The target was the flagellar protein FliJ, a coiled-coil component of the bacterial flagellar export apparatus. Its site lay along two helical stretches, where nonpolar side chains sat among polar and charged ones, many of them lysines.

Target sequence: MKFRYVYQKVVDLKSNEKTQAEWMLSAAIGRLQSEQRSLEQLLEEKANTAAVIAAEAESTASMIKLQELQRYMDFLDQAIERKLADIRAAEVNVEHKKTILKGKMLDEKVWLKAKEKAMDKFRHEMLLREQNELDEMATVRFAMRAR

Starting sequence of the 77-residue minibinder: SKREEMARETKVALDVAKIFLELLIEIAEEVKEKIKKVPPGSEEHEFLKEEREDILEIIEDQKIVVAELQEKYDALQ

Folding the sequences together gives this model.
């Protein structure tokens, strides 16, 4: 006789919710890492532009060219500031997904433990039935010999 | 490149696995604190000790998962 857990659909639901939370955390981490890579690219572009400014200042410098390069540096500084804000928002989102995942892990654990207890009870009942059947067979055989 | 894409994907999986390990450790510590508040020898004390032992086994399994992902990521560098 096979064990059939009455609340298996709830166990499956809680397991699926945990898996969904894991996927959402993975997506949030992927986004954060993408934003961090974008910041790295902006910082590299700023360093490159600073080097161009230095080289221009050492050569036959054009005031118009230096002014244009400085305006580009100002643009990069603003882009970096916005990207830092994007990174902070992505970090908050990762922390939110961590909190959700922890809750789903605890929920799944509760239902898996409940199923384990039901399975242990079922096994105990099956052992008792087998013992009772053996006892009844012995009683019948004894009665048949007395006849 | 495909190698760079695989490295990024592996890094995400590694970071997720590390977070999952951290969460398991937090849960085990919360159970440990509950054990301290319950009389030794009580039914609840024994239940909580069993619960913590179950989580500690999962922690050891998760450490292996993290180590395997770390090795895979390092090989892609």
């Amino acid at each position: 006789m096979k064990f059939r857990y009455v609340y298996q659909k709830v166990v499956d639901l809680k397991s699926n919710e945990k898996t969904q939370a894991e996927w959402m955390l993975s997506a949030a981490i992927g986004r954060l890492q993408s934003e961090q890579r974008s910041l790295e690219q902006l910082l590299e572009e700023k360093a490159n532009t600073a080097a161009v400014i230095a080289a221009e200042a050492e050569s036959t410098a054009s005031m118009i060219k230096l002014q244009e390069l400085q305006r580009y540096m100002d643009f990069l500084d603003q882009a970096i500031e916005r990207k830092l804000a994007d990174i902070r928002a992505a970090e908050v989102n990762v922390e939110h997904k961590k909190t959700i995942l922890k809750g789903k892990m605890l929920d799944e654990k509760v239902w898996l433990k409940a199923k384990e207890k039901a399975m242990d009870k079922f096994r105990h009942e099956m052992l008792l039935r087998e013992q009772n059947e053996l006892d009844e067979m012995a009683t019948v055989r004894f009665a048949m010999r007395a006849r | 490149s495909k190698r760079e894409e695989m490295a990024r994907e592996t890094k995400v999986a590694l970071d997720v696995a590390k977070i999952f390990l951290e969460l398991l450790i937090e849960i085990a510590e919360e159970v440990k604190e509950k054990i301290k508040k319950v009389p030794p020898g009580s039914e609840e004390h024994e239940f909580l000790k069993e619960e913590r032992e179950d989580i500690l086994e999962i922690i050891e399994d998760q450490k292996i998962v993290v180590a395997e992902l770390q090795e895979k990521y390092d090989a892609l560098q």

Every structure and binding outcome described here was predicted by computation rather than measured. In the starting model, the binder's first helix laid Val12, Val16, Ile19, Phe20, Leu23, Leu24 and Ile27 along a target surface that included Leu25, Ser26, Ile29, Leu101, Met105 and Leu106. Its second helix faced target Lys109, Lys113 and Lys117, largely through acidic side chains. Each round altered the best design so far, called the template, and was judged against it.

Round 1 combined I27V and D54E, and the variant was expected to be a far weaker binder. In the template, Ile27 of the first helix rested against target Lys102, Met105 and Leu106, while Asp54 of the second formed a salt bridge with target Lys113. The variant could not be placed reliably on the target, so its contacts offered no explanation, and neither change could be blamed alone.

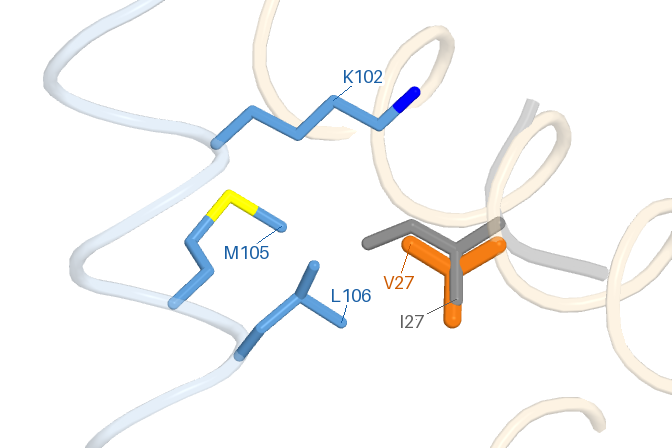
The I27V change with target Lys102, Met105 and Leu106, showing the old side chain in gray, the new one in orange and target residues in blue. In every panel, a dashed line is a polar contact in that particular model; the text goes by what most predictions agree on, which may be fewer bonds.

In round 2, F20M made the modelled interface improve greatly. Phe20, on the first helix, had touched only target Met105, whereas methionine also reached target Glu22 and so spanned both helical stretches. Binder Val12 and Val16 gained packing against target Ile29 and Leu25, respectively, although binder Ile19 lost Ile29. A flexible chain probably let the helix settle better than a rigid ring had. This variant became the template.

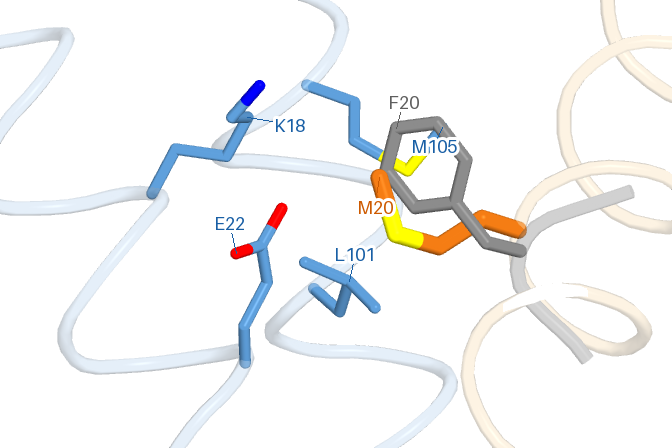
The F20M change with target Lys18, Glu22, Leu101 and Met105.

Round 3 introduced E22Q, which was about level with the template by the score. Neither the binder's Glu22 nor the glutamine replacing it held a lasting contact with the target, so removing this charge from the first helix apparently cost little. The change was not kept.

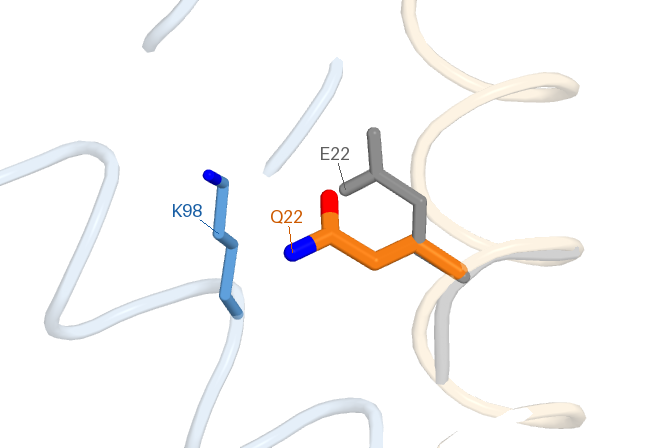
The binder's E22Q change with target Lys98.

Round 4 paired M20I with I58D, and the result was expected to be a stronger binder. Ile20 stayed against target Glu22 but gave up Met105. On the second helix, where Ile58 had made no persistent contact, Asp58 formed a salt bridge with target Lys109, while binder Glu51 lost its bridge to that lysine. Binder Ile19 also regained target Ile29. Either the new charge pairing or the repacking could have supplied the benefit, and both changes were carried forward.

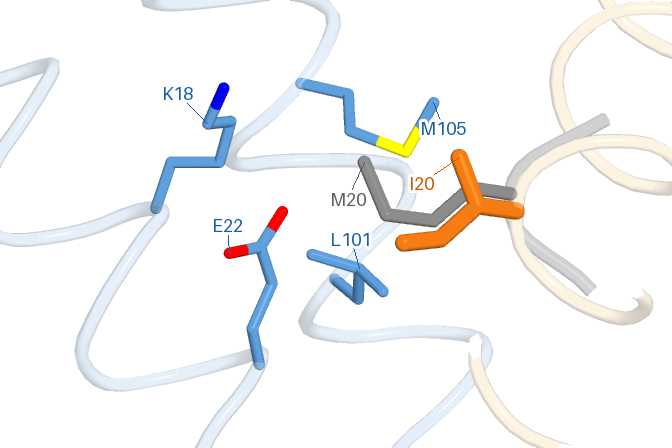
The M20I change with target Lys18, Glu22, Leu101 and Met105.

E22Q returned in round 5 and was expected neither to help nor to hurt. In this template, binder Glu22 formed a salt bridge with target Lys98, which neutral glutamine did not retain. That bridge therefore seemed to contribute little, as is common for ion pairs exposed to water. The template kept its glutamate.

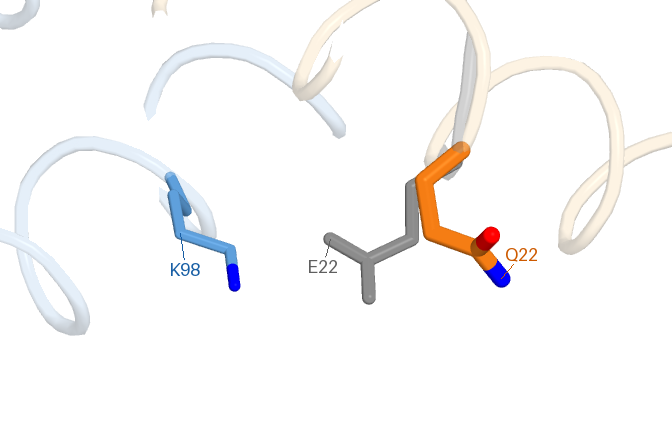
The binder's E22Q change beside target Lys98.

With I55L in round 6, the modelled interface was about as good as before. Both isomers packed against target Lys109 from the second helix, suggesting that this contact did not depend on where the side chain branched. Ile55 was retained.

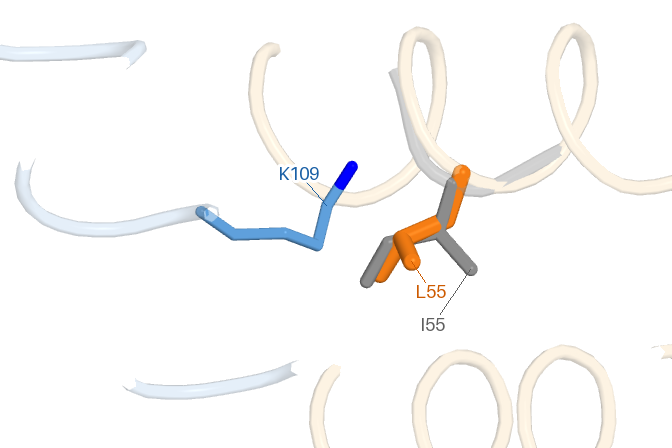
The I55L change with target Lys109.

Round 7 made the change L23D, and the modelled interface deteriorated. Leu23 had extended from the first helix to target Leu101, Lys102 and Met105; the shorter aspartate no longer reached Leu101. Binder Ile19 lost target Ile29 and binder Glu22 lost its bridge to Lys98, although binder Ile20 picked up Met105. Even with a lysine nearby, a carboxylate was probably costly to strip of water against so nonpolar a patch. Leucine stayed.

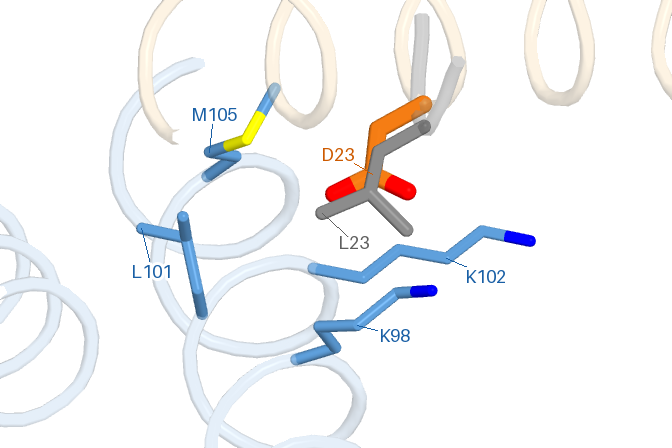
The L23D change with target Lys98, Leu101, Lys102 and Met105.

Round 8 brought R8K and I19V together, giving a variant comparable to the template by the score. Both lay on the first helix. Lys8, like the arginine before it, leaned on target Arg37 and kept two positive charges close. Val19 held target Leu25 and Lys98 but lost Ile29, while binder Val12 and Val16 lost Ile29 and Leu25, respectively. The thinner packing appeared tolerable, unless the changes offset each other. Neither was adopted.

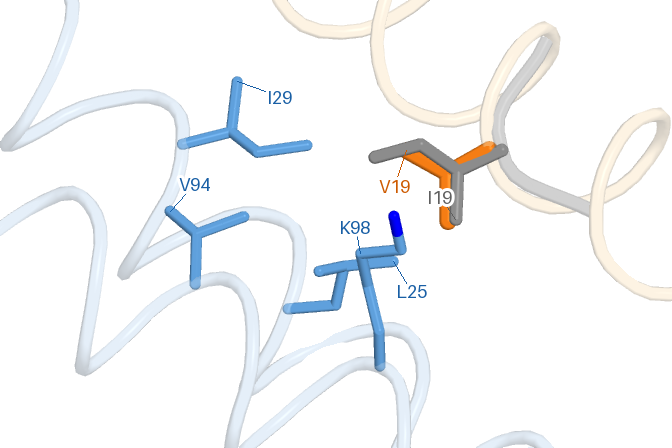
The I19V change with target Leu25, Ile29, Val94 and Lys98.

The change in round 9, I20W, was expected to hurt. Where Ile20 had touched only target Glu22, tryptophan reached Lys18, Glu22, Leu101 and Met105, but binder Val16 parted from target Leu25. Wider contact thus did not mean a better fit. Together with the earlier phenylalanine, this suggested that a bulky ring here disturbed the seating of the first helix. The variant was set aside.

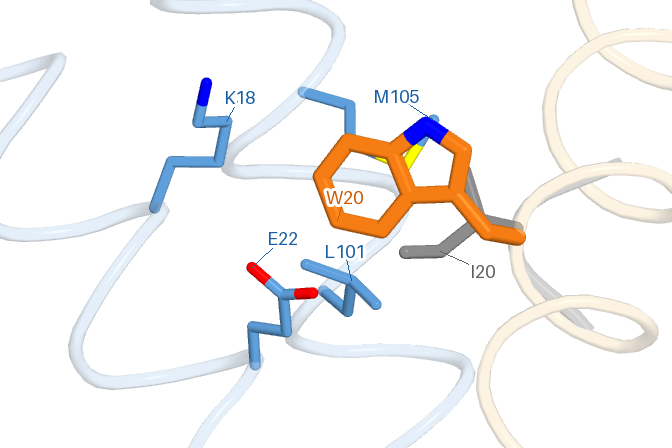
The I20W change with target Lys18, Glu22, Leu101 and Met105.

Round 10 tested K11R, and predicted binding was essentially unchanged. Lysine and arginine at this first-helix position both merely grazed target Gln33, so exchanging one long cation for another offered little that was new. The template stood.

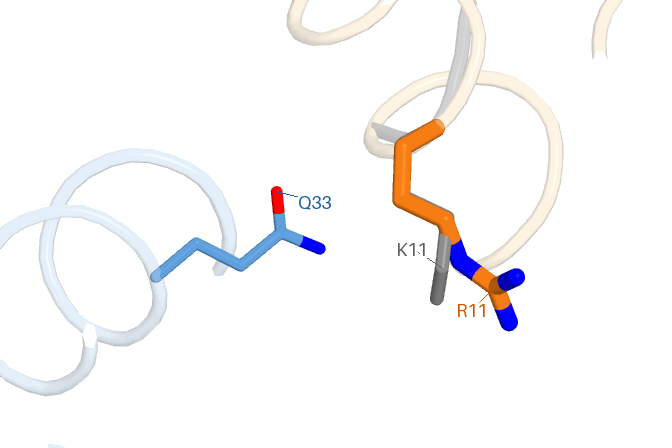
The K11R change with target Gln33.

After E30D in round 11, the design was neither superior nor inferior by the score. Aspartate preserved the salt bridge that Glu30 had made from the first helix to target Lys102, presumably because the flexible lysine could accommodate a shorter partner. Glu30 remained in place.

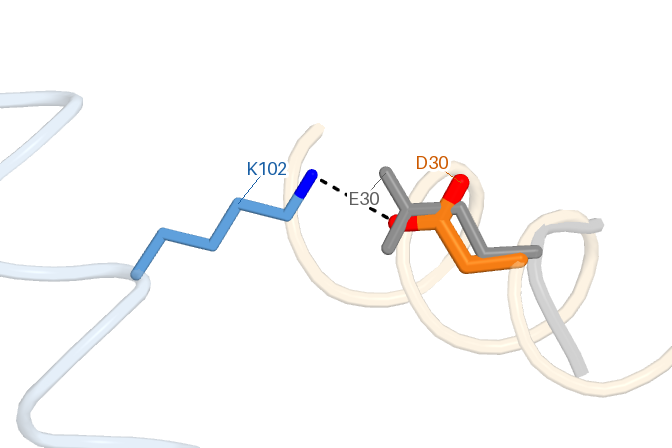
The E30D change with target Lys102.

Round 12 introduced E22W, and the variant was expected to bind about as well as the template. The binder lost its salt bridge to target Lys98, and the tryptophan found no stable partner in return. As with glutamine, the result implied that binder position 22 was peripheral. The change was dropped.

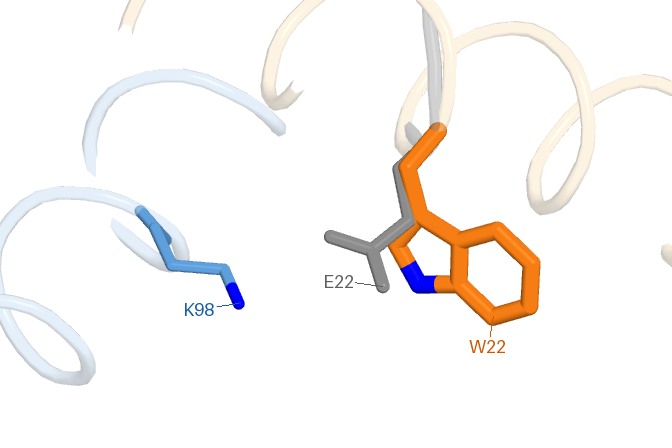
The binder's E22W change with target Lys98.

Round 13 combined I27K with I55L and was far inferior by the score. Ile27 had packed against target Lys102 and Leu106, but Lys27 kept only Leu106. Leu55 slipped away from target Lys109, and binder Glu22 lost its bridge to Lys98. Because I55L alone had been neutral on this template, I27K was the likelier cause, although a joint effect could not be excluded. It put a positive charge beside a leucine on an already lysine-rich surface. Both changes were discarded.

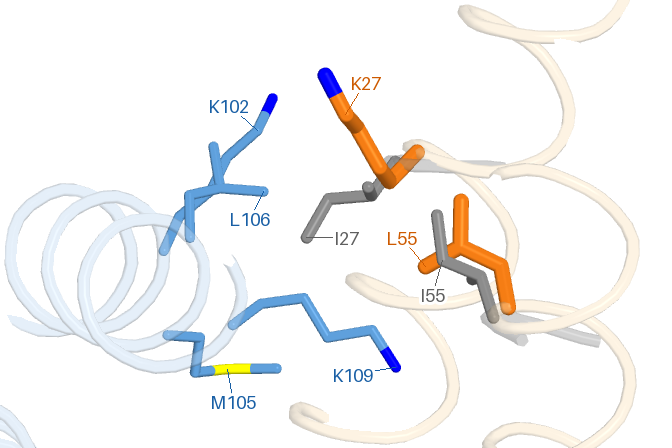
The I27K and I55L changes with target Lys102, Met105, Leu106 and Lys109.

In round 14, I20D gave what was expected to be a weaker binder. Isoleucine's packing against target Glu22 was replaced by a close approach of two negative charges, and binder Ile19 lost target Ile29. Repulsion and the loss of nonpolar surface plausibly acted together, and Ile20 was kept.

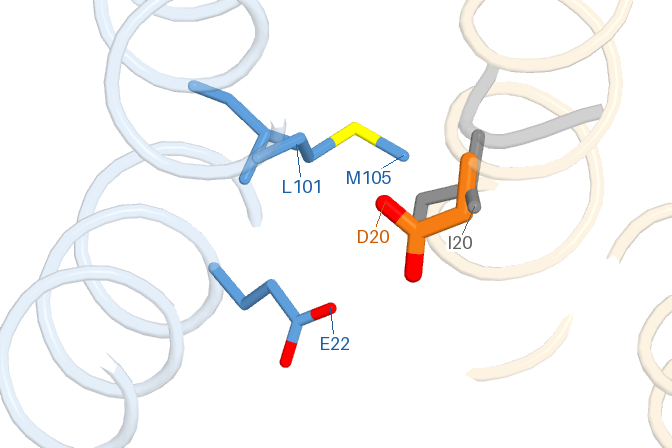
The I20D change with target Glu22, Leu101 and Met105.

Round 15 made the change E51L, and the modelled interface improved. Glu51, on the second helix, had lacked a steady partner since round 4. Leucine packed against target Lys109 and Val110, and binder Phe47 gained Val110 and Ala114. On the first helix, Val16 shifted from target Leu25 to Ile29, and Ile20 lost target Glu22. With binder Asp58 already pairing with the charge of Lys109, a nonpolar residue probably better suited that lysine's hydrocarbon stem and the adjacent valine. This variant became the template.

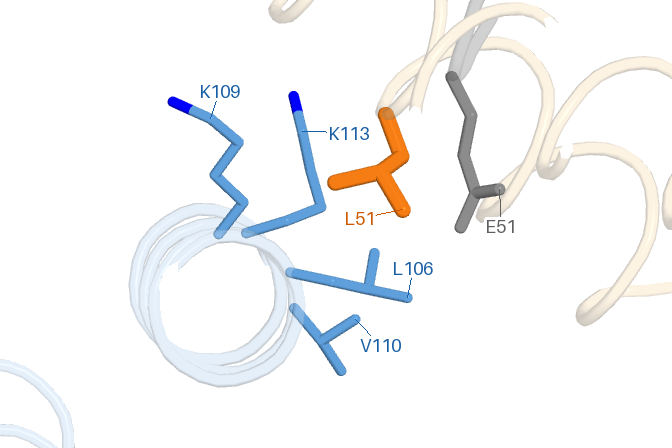
The E51L change with target Leu106, Lys109, Val110 and Lys113.

A67E, in round 16, made no appreciable difference by the score. This part of the second helix lay away from the target, and neither alanine nor glutamate engaged it. The change was not carried forward.

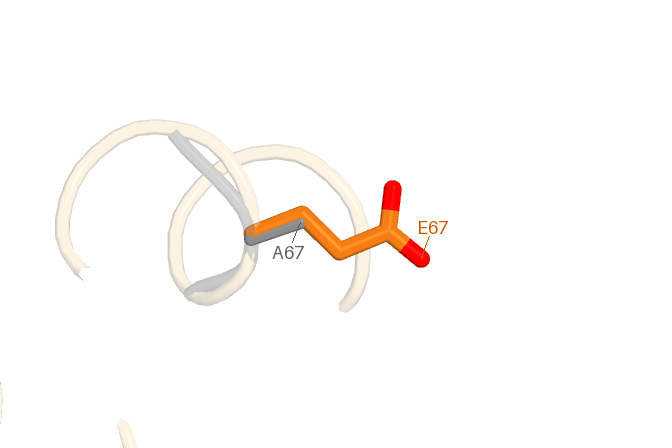
The A67E change, with no target residue near enough to be drawn.

Round 17 tested I55M, and the modelled interface neither improved nor deteriorated appreciably. Methionine did not maintain the packing of Ile55 against target Lys109, which suggested that this contact was of minor importance. The template kept isoleucine.

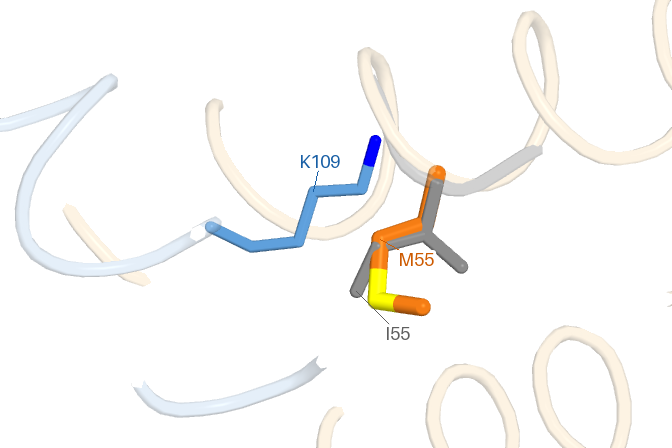
The I55M change with target Lys109.

The best design overall was the template from round 15, which differed from the start by F20I, E51L and I58D. It was far superior to the starting design by the score, and its interface was predicted with confidence.

Final sequence: SKREEMARETKVALDVAKIILELLIEIAEEVKEKIKKVPPGSEEHEFLKELREDILEDIEDQKIVVAELQEKYDALQ

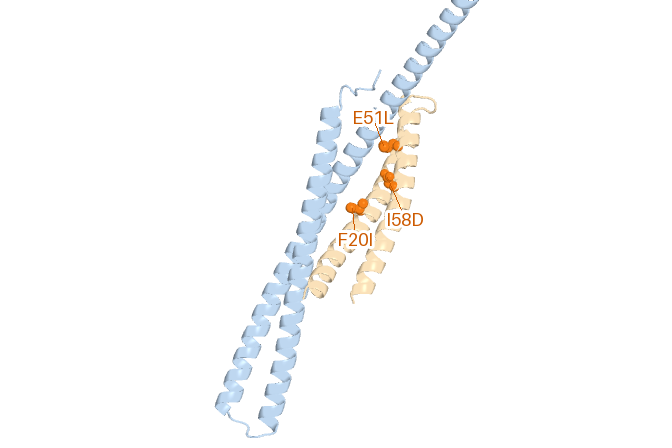
The whole final complex, with the target in pale blue, the binder in pale orange and the side chains that differ from the start as orange spheres.

Taken together, the predictions favored a nonpolar stripe on the binder's first helix. Val12, Val16 and Ile19 gathered around target Ile29, while Leu23, Leu24 and Ile27 covered the region around target Met105. At binder position 20, a medium-sized nonpolar chain such as methionine or isoleucine was preferred, apparently more for its fit than for the extent of its contacts. Polar residues bordered the stripe: binder Asp15 hydrogen-bonded to target Gln33, and binder Glu26 and Glu30 paired with target Lys102, with aspartate serving about equally well at position 30.

On the second helix, the predictions favored nonpolar Phe47 and Leu51 around target Val110, alongside acids for the target's lysines: Asp58 for Lys109, Asp54 for Lys113, and Glu50 for Lys113 and Lys117. Of these binder residues, only Leu51 had its benefit shown by a single change. Binder positions 11, 22, 55 and 67 tolerated the single substitutions tried without gaining from them. The features to avoid, by these predictions, were an aromatic ring at position 20 and charge within the nonpolar stripe, whether aspartate at 20 or 23 or, most likely, lysine at 27.